# Fitting a nanobody to a mixed polar and nonpolar site on a PIN domain

A surface that sets aromatic and aliphatic side chains among charged ones poses a double problem: a binder must cover the nonpolar groups while supplying partners for the polar groups it shields from water. Such a site, formed largely by helices, lies on the target considered here, a predicted nucleic acid-binding protein with a PIN domain from Halorientalis.

Target sequence: MSGPGATPLFVDTGALYARFDTDDQHHDDAVYVFENIVAGDLVYRPLYVSTFVLSELATLVLHNSGPEQVPAVLNSVYDSSLFTVVHPDESTLEAARKATDRYADQEITLVDHLTGVLAENRSVERIFGFDSDFRTLGFALVPADTGDLVES

The starting design is a 124-residue nanobody: QVQLVESGGGLVQAGGSLTLSCVASGRTFGLFVMGWFRQAPGKEREFVAAISAGGVNTNYADSVKGRFTISRDDAKNTVYLQMNSLKPEETAVYYCAAAHGFEVEQLRRGNNYWGQGTQVTVSS

Computed backbone of the complex, before any changes:
Amino acid sequence: MSGPGATPLFVDTGALYARFDTDDQHHDDAVYVFENIVAGDLVYRPLYVSTFVLSELATLVLHNSGPEQVPAVLNSVYDSSLFTVVHPDESTLEAARKATDRYADQEITLVDHLTGVLAENRSVERIFGFDSDFRTLGFALVPADTGDLVES
Amino acid sequence: QVQLVESGGGLVQAGGSLTLSCVASGRTFGLFVMGWFRQAPGKEREFVAAISAGGVNTNYADSVKGRFTISRDDAKNTVYLQMNSLKPEETAVYYCAAAHGFEVEQLRRGNNYWGQGTQVTVSS
């Protein structure tokens, strides 16, 4: 393999929400990661976002910011060239339902399971987000767990 | 749904400085890539400068690099263009532009919200 390889990344609701809410405890980290991806300093592409994550994001924005903010947030995702929006098919939904059985003792949302199944199907090992449930599901969190920001 | 209002235009001598401001309406300011374009009489509108939604990434037309600085203040919903060492050929109507997204390239695709423009005249 020649040159810097791009690493695909699934983006969790928490990363997107934190980017848009200046009061979120992870706001600065979310902005940093997105801006450095845009600058090319962090080589993550494509950025996958599931339609279930977008639905969850829209719900959070509705409740925390009001209905007029919802289209602005969704348009910022859809109008960006950074994101590849993916919708789970029937087999993905079935696999996510089975994952809820395997992790029945955990408080992991169906949306998190769907992200995990989609990522596994695409051999994506990293999730951009802040929810430790993804570590339980076997993924590394960007930025907390990756060595991209740590150099001595 | 987004309204952009420019100000700060006027007459300035060659070599002088001017600061343009653009105030955006609404609470969605942090969701926009913002920038400036200009249009001289009889010419096509041309890109001047852009700043990313996070404020970190900037891009400038080659003709203005080192002389113009774009910045944003999200608390005031305002984007600024500091123009130094102005030249007579920079006489134009300057337009504020906004696009949804993360990347300064979104402005260059032409699906922008636009302000009404502010006249800058640089006398020789």

At the outset, the nanobody's CDR1 lies against target Arg19 and Phe20, CDR2 gathers around target Glu35, and CDR3 reaches target Phe34 and the stretch from Asp79 to Phe83. Each mutant is made from the running best, initially this design, and compared with it. All structures and binding effects are computed rather than measured, and may be mistaken.

## 1. Mutant G54L/F102W

Binder Gly54 hydrogen-bonds through its backbone to target Glu35, while binder Phe102 sits among target Arg19, Phe20, Phe34, Leu82 and Phe83. With both replaced, predicted binding is much weaker. Leu54 keeps the bond and Trp102 adds target Leu16, Ser76 and Val77, but binder Val56 loses its hold on Glu35. The added bulk may displace neighbouring residues, though neither replacement can be blamed alone.

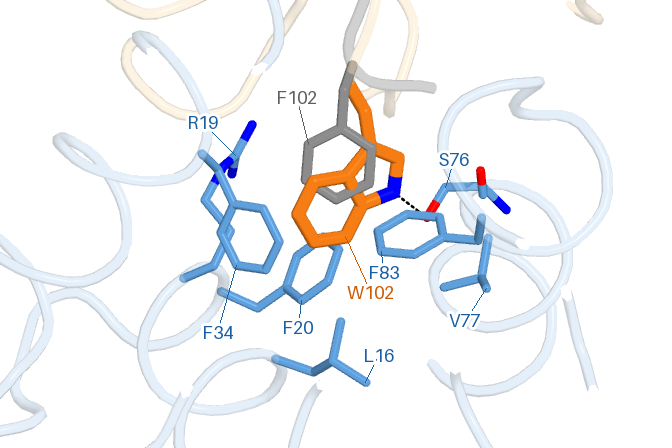
F102W, with the old side chain gray, the new one orange, and target residues including Phe20, Phe34 and Ser76 blue. Dashes in these pictures mark polar contacts in a single prediction; a bond that most other predictions lack is treated as absent in the text.

## 2. Mutant N57Q/E103K

Binder Asn57 hydrogen-bonds to target Glu35, and binder Glu103 to target Ser80 and Ser81. Lengthening the first and reversing the charge of the second sends computed binding sharply down. No reliable pose emerges, so disruption of these geometrically demanding bonds is only a plausible explanation.

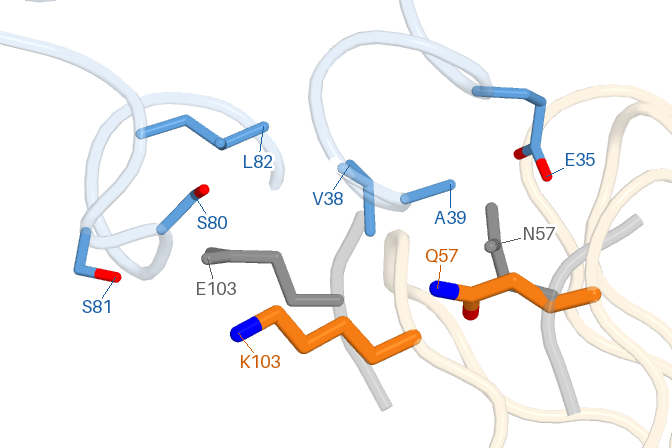
N57Q/E103K, with target Glu35, Ser80 and Ser81.

## 3. Mutant L31I/G54D/G101R/F102L

Binder Leu31 rests against target Phe20, Ala72 and Val73, and Gly101 grazes target Ser76 and Ser80; Gly54 and Phe102 have the contacts described above. The predicted effect is strongly negative. The complex cannot be modelled with confidence, but an aspartate beside target Glu35 could be repelled, and leucine may underfill the aromatic pocket.

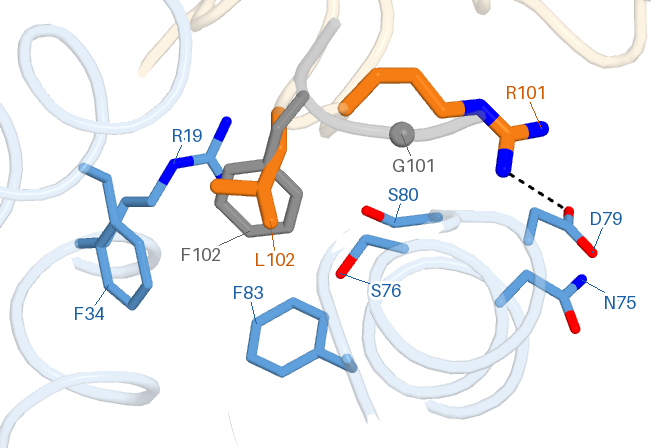
G101R/F102L, with target Arg19, Phe34, Asp79 and Phe83.

## 4. Mutant H100L

His100, in the binder's CDR3, lies against target Asn75 and Asp79. Predicted binding is stronger with leucine, and this mutant becomes the running best. Leu100 contacts target Phe20 and Ala72 instead, and binder Arg27 gains a salt bridge to target Asp23. A nonpolar side chain probably suits this patch, and the altered CDR1 contacts suggest that the whole nanobody settles differently.

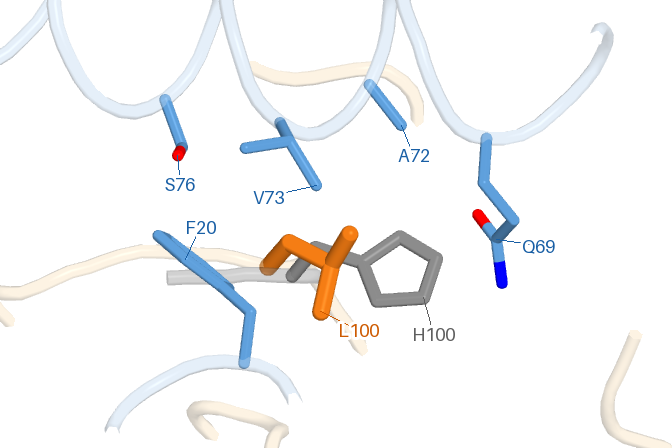
H100L, with the old binder superposed on the new pose beside target Phe20, Ala72 and Val73.

## 5. Mutant L31F/G55A

Binder Leu31 now touches target Phe20 and Thr22 and bonds through its backbone to Arg19, while the backbone of binder Gly55 bonds to target Glu35. Computed binding goes down. Phe31 exchanges Phe20 for target His27, Ala55 loses the Glu35 bond, and the salt bridge from binder Arg27 disappears. The ring may fit poorly beside Phe20, or the CDR2 turn may need glycine's flexibility.

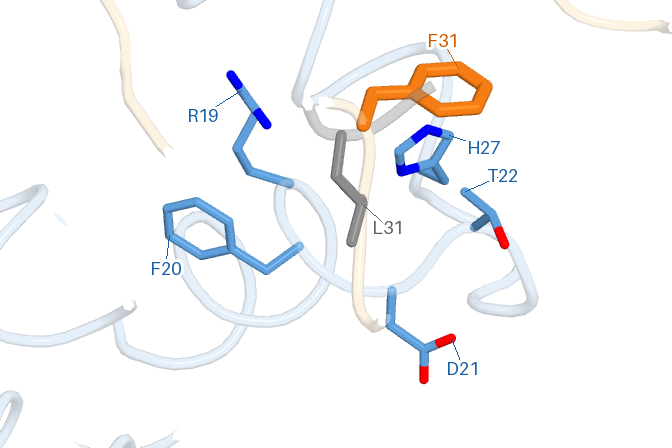
L31F, with target Phe20, Thr22 and His27.

## 6. Mutant L31D/S52H/G54A/G55S

These replacements alter binder Leu31, beside target Phe20, together with Ser52, Gly54 and Gly55, all hydrogen-bonded to target Glu35. The result is far weaker predicted binding. Asp31 only brushes target Arg19, His52 bonds to that arginine instead, and much of the CDR2 network around Glu35 dissolves. New contacts from CDR1 to target Ser65 and Tyr17 apparently cannot compensate.

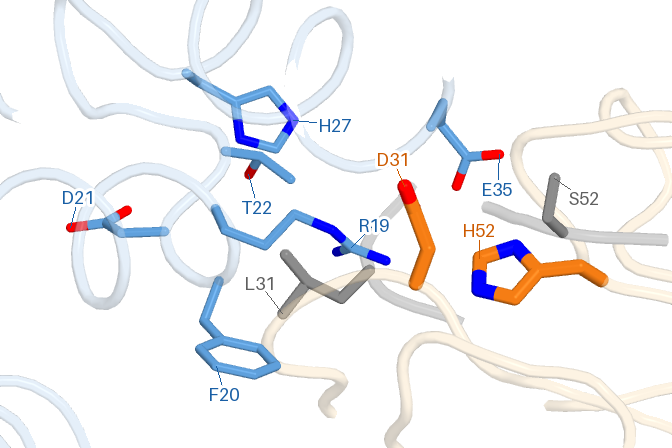
L31D/S52H, with target Arg19, Phe20 and Glu35.

## 7. Mutant T28G/L31I/A53F/V56L

In the running best, Thr28 has no stable contact, Leu31 touches target Phe20 and Thr22, Ala53 skims target Arg19 and Glu35, and Val56 both touches and bonds to Glu35. The predicted effect is positive, and all four replacements are carried forward.

Phe53 lies across target Arg19, Val31 and Glu35, while Leu56 keeps its backbone bond and extends to target Asn36 and Ala39. Ile31 retains Phe20, and Gly28 just reaches Thr22. Broader packing by CDR2 plausibly outweighs the loss of the salt bridge from binder Arg27, although no replacement is tested alone.

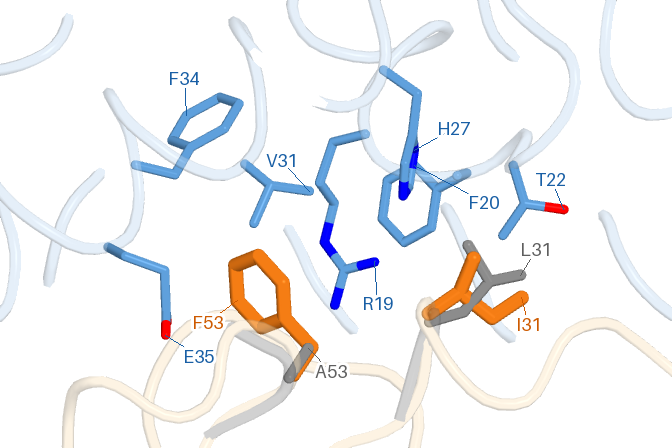
L31I/A53F, with target Arg19, Phe20, Val31 and Glu35.

## 8. Mutant I31V

Binder Ile31 contacts target Phe20 and bonds through its backbone to target Arg19. Shortening it leaves predicted binding about the same, so isoleucine stays. Valine preserves both interactions, which suggests that the extra carbon contributes little.

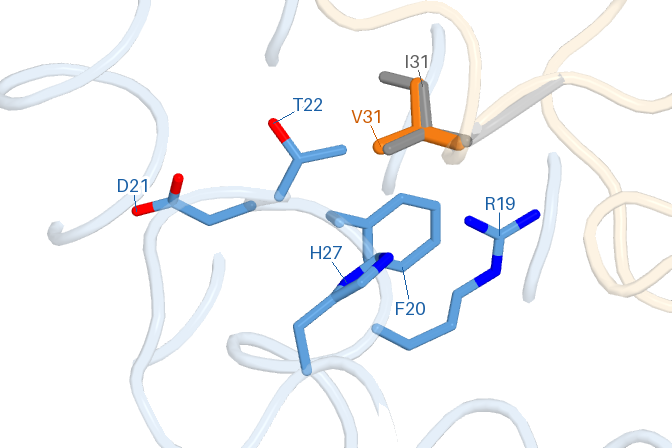
I31V, with target Arg19, Phe20 and Thr22.

## 9. Mutant R109Y

Binder Arg109 hydrogen-bonds to the backbone of target Asp79. The predicted effect of tyrosine is neutral, and the running best stands. Tyr109 makes no lasting contact, while binder Glu103 gains packing against target Ser80. The arginine's bond seems dispensable, perhaps because water can take its place.

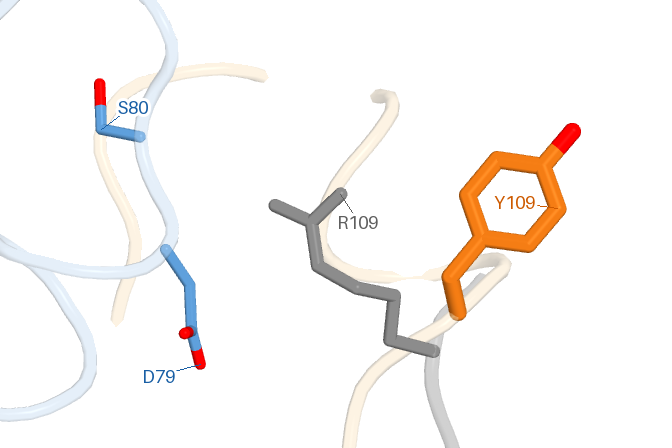
R109Y, with target Asp79 and Ser80.

## 10. Mutant I31Y/G101L/E103M/Y113Q

Binder Ile31 touches target Phe20, Gly101 bonds through its backbone to target Arg19, Glu103 bonds to target Ser80 and Ser81, and Tyr113 grazes target Gln69. Computed binding goes down steeply. Tyr31 leaves Phe20 for target Thr22 and His27, Leu101 keeps its bond, and Gln113 has no stable partner. Met103 still touches target Val38 and Leu82 but loses the serine bonds. The changes at binder positions 31 and 103 are the likeliest causes, echoing mutants 5 and 2.

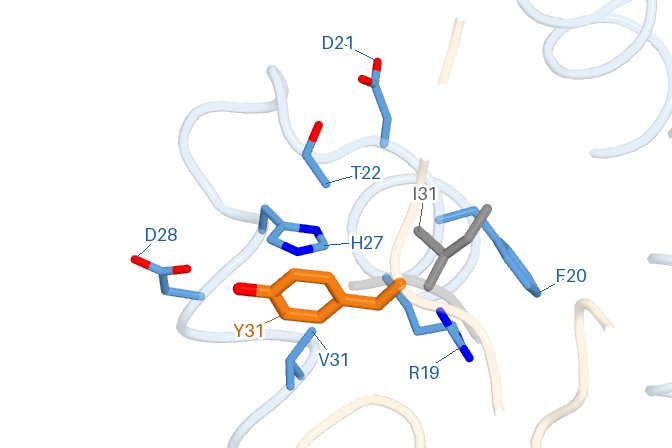
I31Y, with target Phe20, Thr22 and His27.

## 11. Mutant G101A/R108G

The backbone of binder Gly101 bonds to target Arg19, whereas binder Arg108 has no persistent contact. Computed binding goes up, making this the running best. Ala101 keeps the bond and Gly108 remains unengaged. Binder Phe102 and Glu103 gain packing against target Ser80, while CDR3 gives up contacts with target Leu16 and Leu82 and a bond to Ser76. These exchanges do not clearly explain the gain; alanine may steady the loop, but either replacement could be responsible.

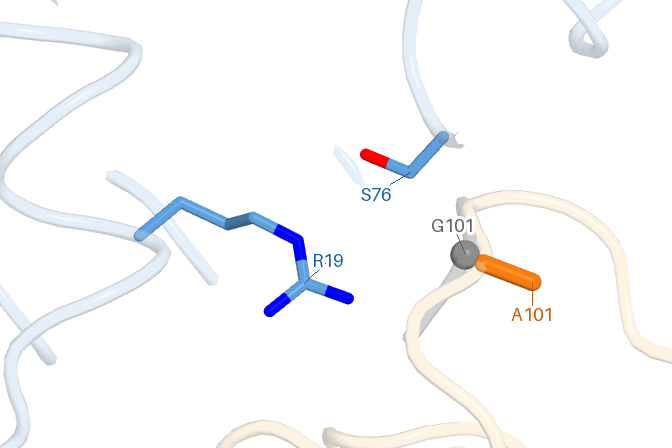
G101A, with target Arg19 and Ser76.

## 12. Mutant L56P/N57H/L100I/F102L

Binder Leu56 and Asn57 engage target Glu35 and Ala39, Leu100 touches target Phe20 and Ala72, and Phe102 occupies the aromatic pocket. Predicted binding becomes much weaker. Pro56, lacking an amide hydrogen, loses the backbone bond to Glu35, and His57 bonds only to that residue's backbone. Ile100 broadens its contacts, but Leu102 no longer reaches target Arg19, Phe34, Ser80 or Leu82. Both the polar network and the pocket probably suffer.

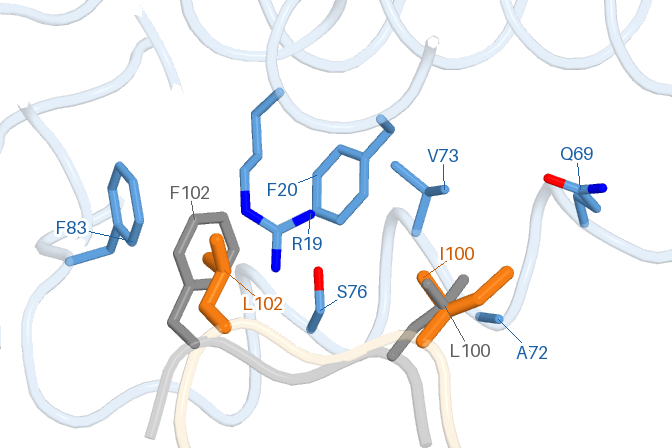
L100I/F102L, with target Phe20, Ala72, Val73 and Phe83.

## 13. Mutant G30Y/L56H

Binder Gly30 lightly touches target Thr22 and His27, and binder Leu56 spans target Glu35, Asn36 and Ala39. Together the replacements have a large negative predicted effect. Tyr30 finds target Phe20, Ser65, Gln69 and Val73, but His56 retains only Glu35, and binder Phe102 loses target Val77 and Ser80. The tyrosine may wedge the interface out of register, or histidine may cover the helix less well than leucine.

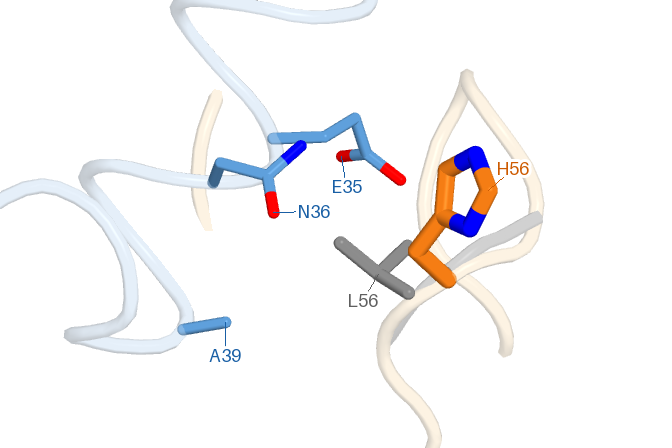
L56H, with target Glu35, Asn36 and Ala39.

## 14. Mutant R27K/A101F

In the running best, Arg27 again forms a salt bridge with target Asp23, and the Ala101 backbone bonds to target Arg19. Computed binding holds about level, and neither replacement is kept. Lys27 loses the bridge, Phe101 preserves the bond, and binder Leu56 slips off target Ala39. The bridge appears to matter little, and position 101 may tolerate bulk because it binds through its backbone.

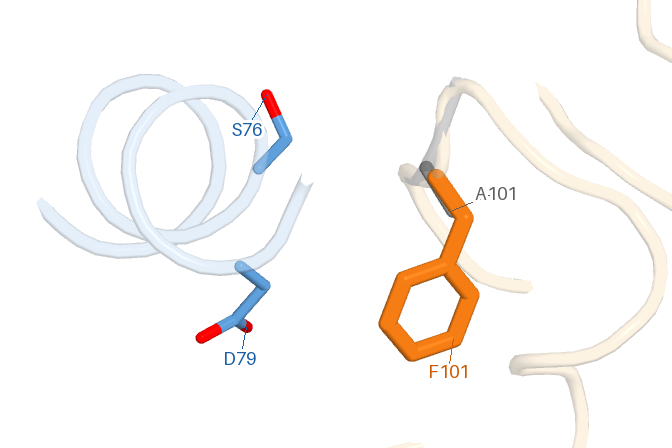
A101F, with target Ser76 and Asp79.

## 15. Mutant Q106H

Binder Gln106 hydrogen-bonds to the backbone of target Asp79. Predicted binding is essentially unchanged by histidine, so glutamine remains. His106 merely brushes target Asp79 and Ser80, while binder Leu100 gains target Val73. As in mutant 9, a bond to Asp79 seems to be worth little.

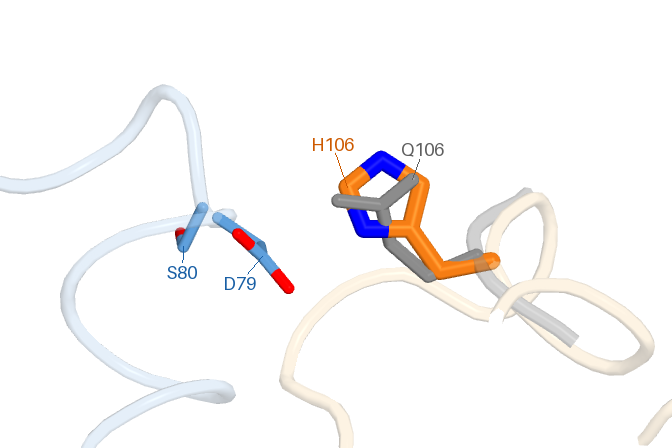
Q106H, with target Asp79 and Ser80.

## 16. Mutant F102Q

Binder Phe102 is surrounded by target Arg19, Phe20, Phe34, Ser76, Val77, Ser80, Leu82 and Phe83. With glutamine, predicted binding is far weaker. Gln102 trades all this packing for a hydrogen bond to Ser80. This lone replacement gives the clearest evidence for the ring's importance, presumably because a polar amide is a poor filling for a largely nonpolar pocket.

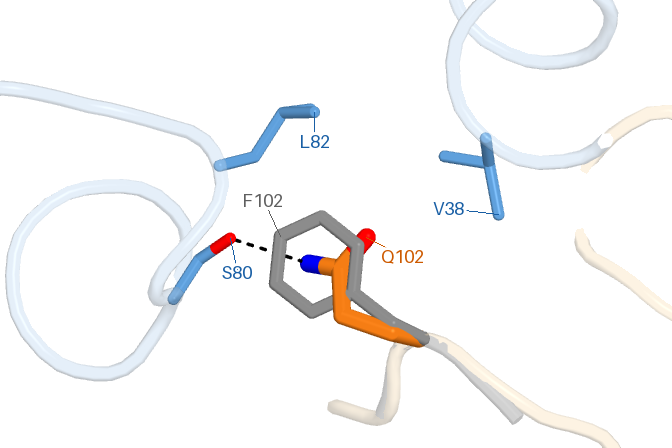
F102Q, with the old binder superposed on the new pose beside target Val38, Ser80 and Leu82.

## The resulting design and the preferences of the site

The best design overall is mutant 11, which carries T28G/L31I/A53F/V56L/H100L/G101A/R108G. Its predicted binding is much stronger than that of the starting design, and its interface is modelled with confidence.

Final sequence: QVQLVESGGGLVQAGGSLTLSCVASGRGFGIFVMGWFRQAPGKEREFVAAISFGGLNTNYADSVKGRFTISRDDAKNTVYLQMNSLKPEETAVYYCAAALAFEVEQLGRGNNYWGQGTQVTVSS

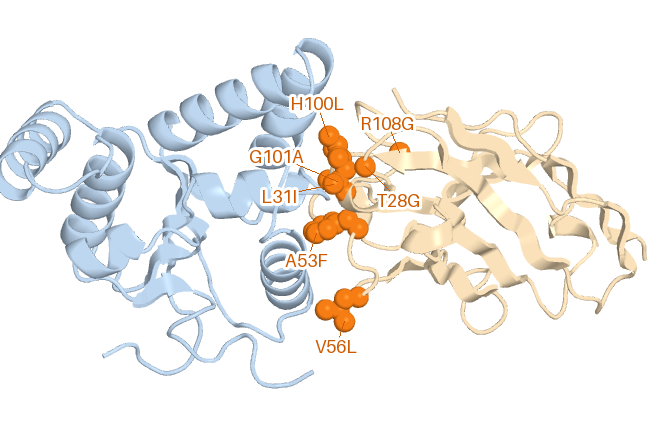
The final complex, with the target pale blue, the binder pale orange and side chains that differ from the start as orange spheres.

The predictions favor a nonpolar core built on binder Phe102, seated among target Phe20, Phe34 and Phe83. Leucine at binder position 100 and a modest aliphatic side chain at 31, such as isoleucine or valine, also cover Phe20. Around this core they favor keeping the hydrogen bonds from binder Ser52, Asn57 and the backbone of residues 54 to 56 to target Glu35, and from binder Glu103 to target Ser80 and Ser81. Binder Phe53 and Leu56 add packing while preserving that network, although their benefit, like that of Ala101 and Gly108, is seen only in combination. The polar contacts of binder positions 27, 106 and 109 appear optional.

The predictions most directly disfavor glutamine at binder position 102. Mutants with several replacements also argue against leucine or tryptophan there, aromatic or acidic residues at 31, tyrosine at 30, proline or histidine at 56, and replacement of Gly54, Gly55, Asn57 or Glu103. Added bulk is expected to help only where it leaves the pocket filled and target Glu35 well partnered.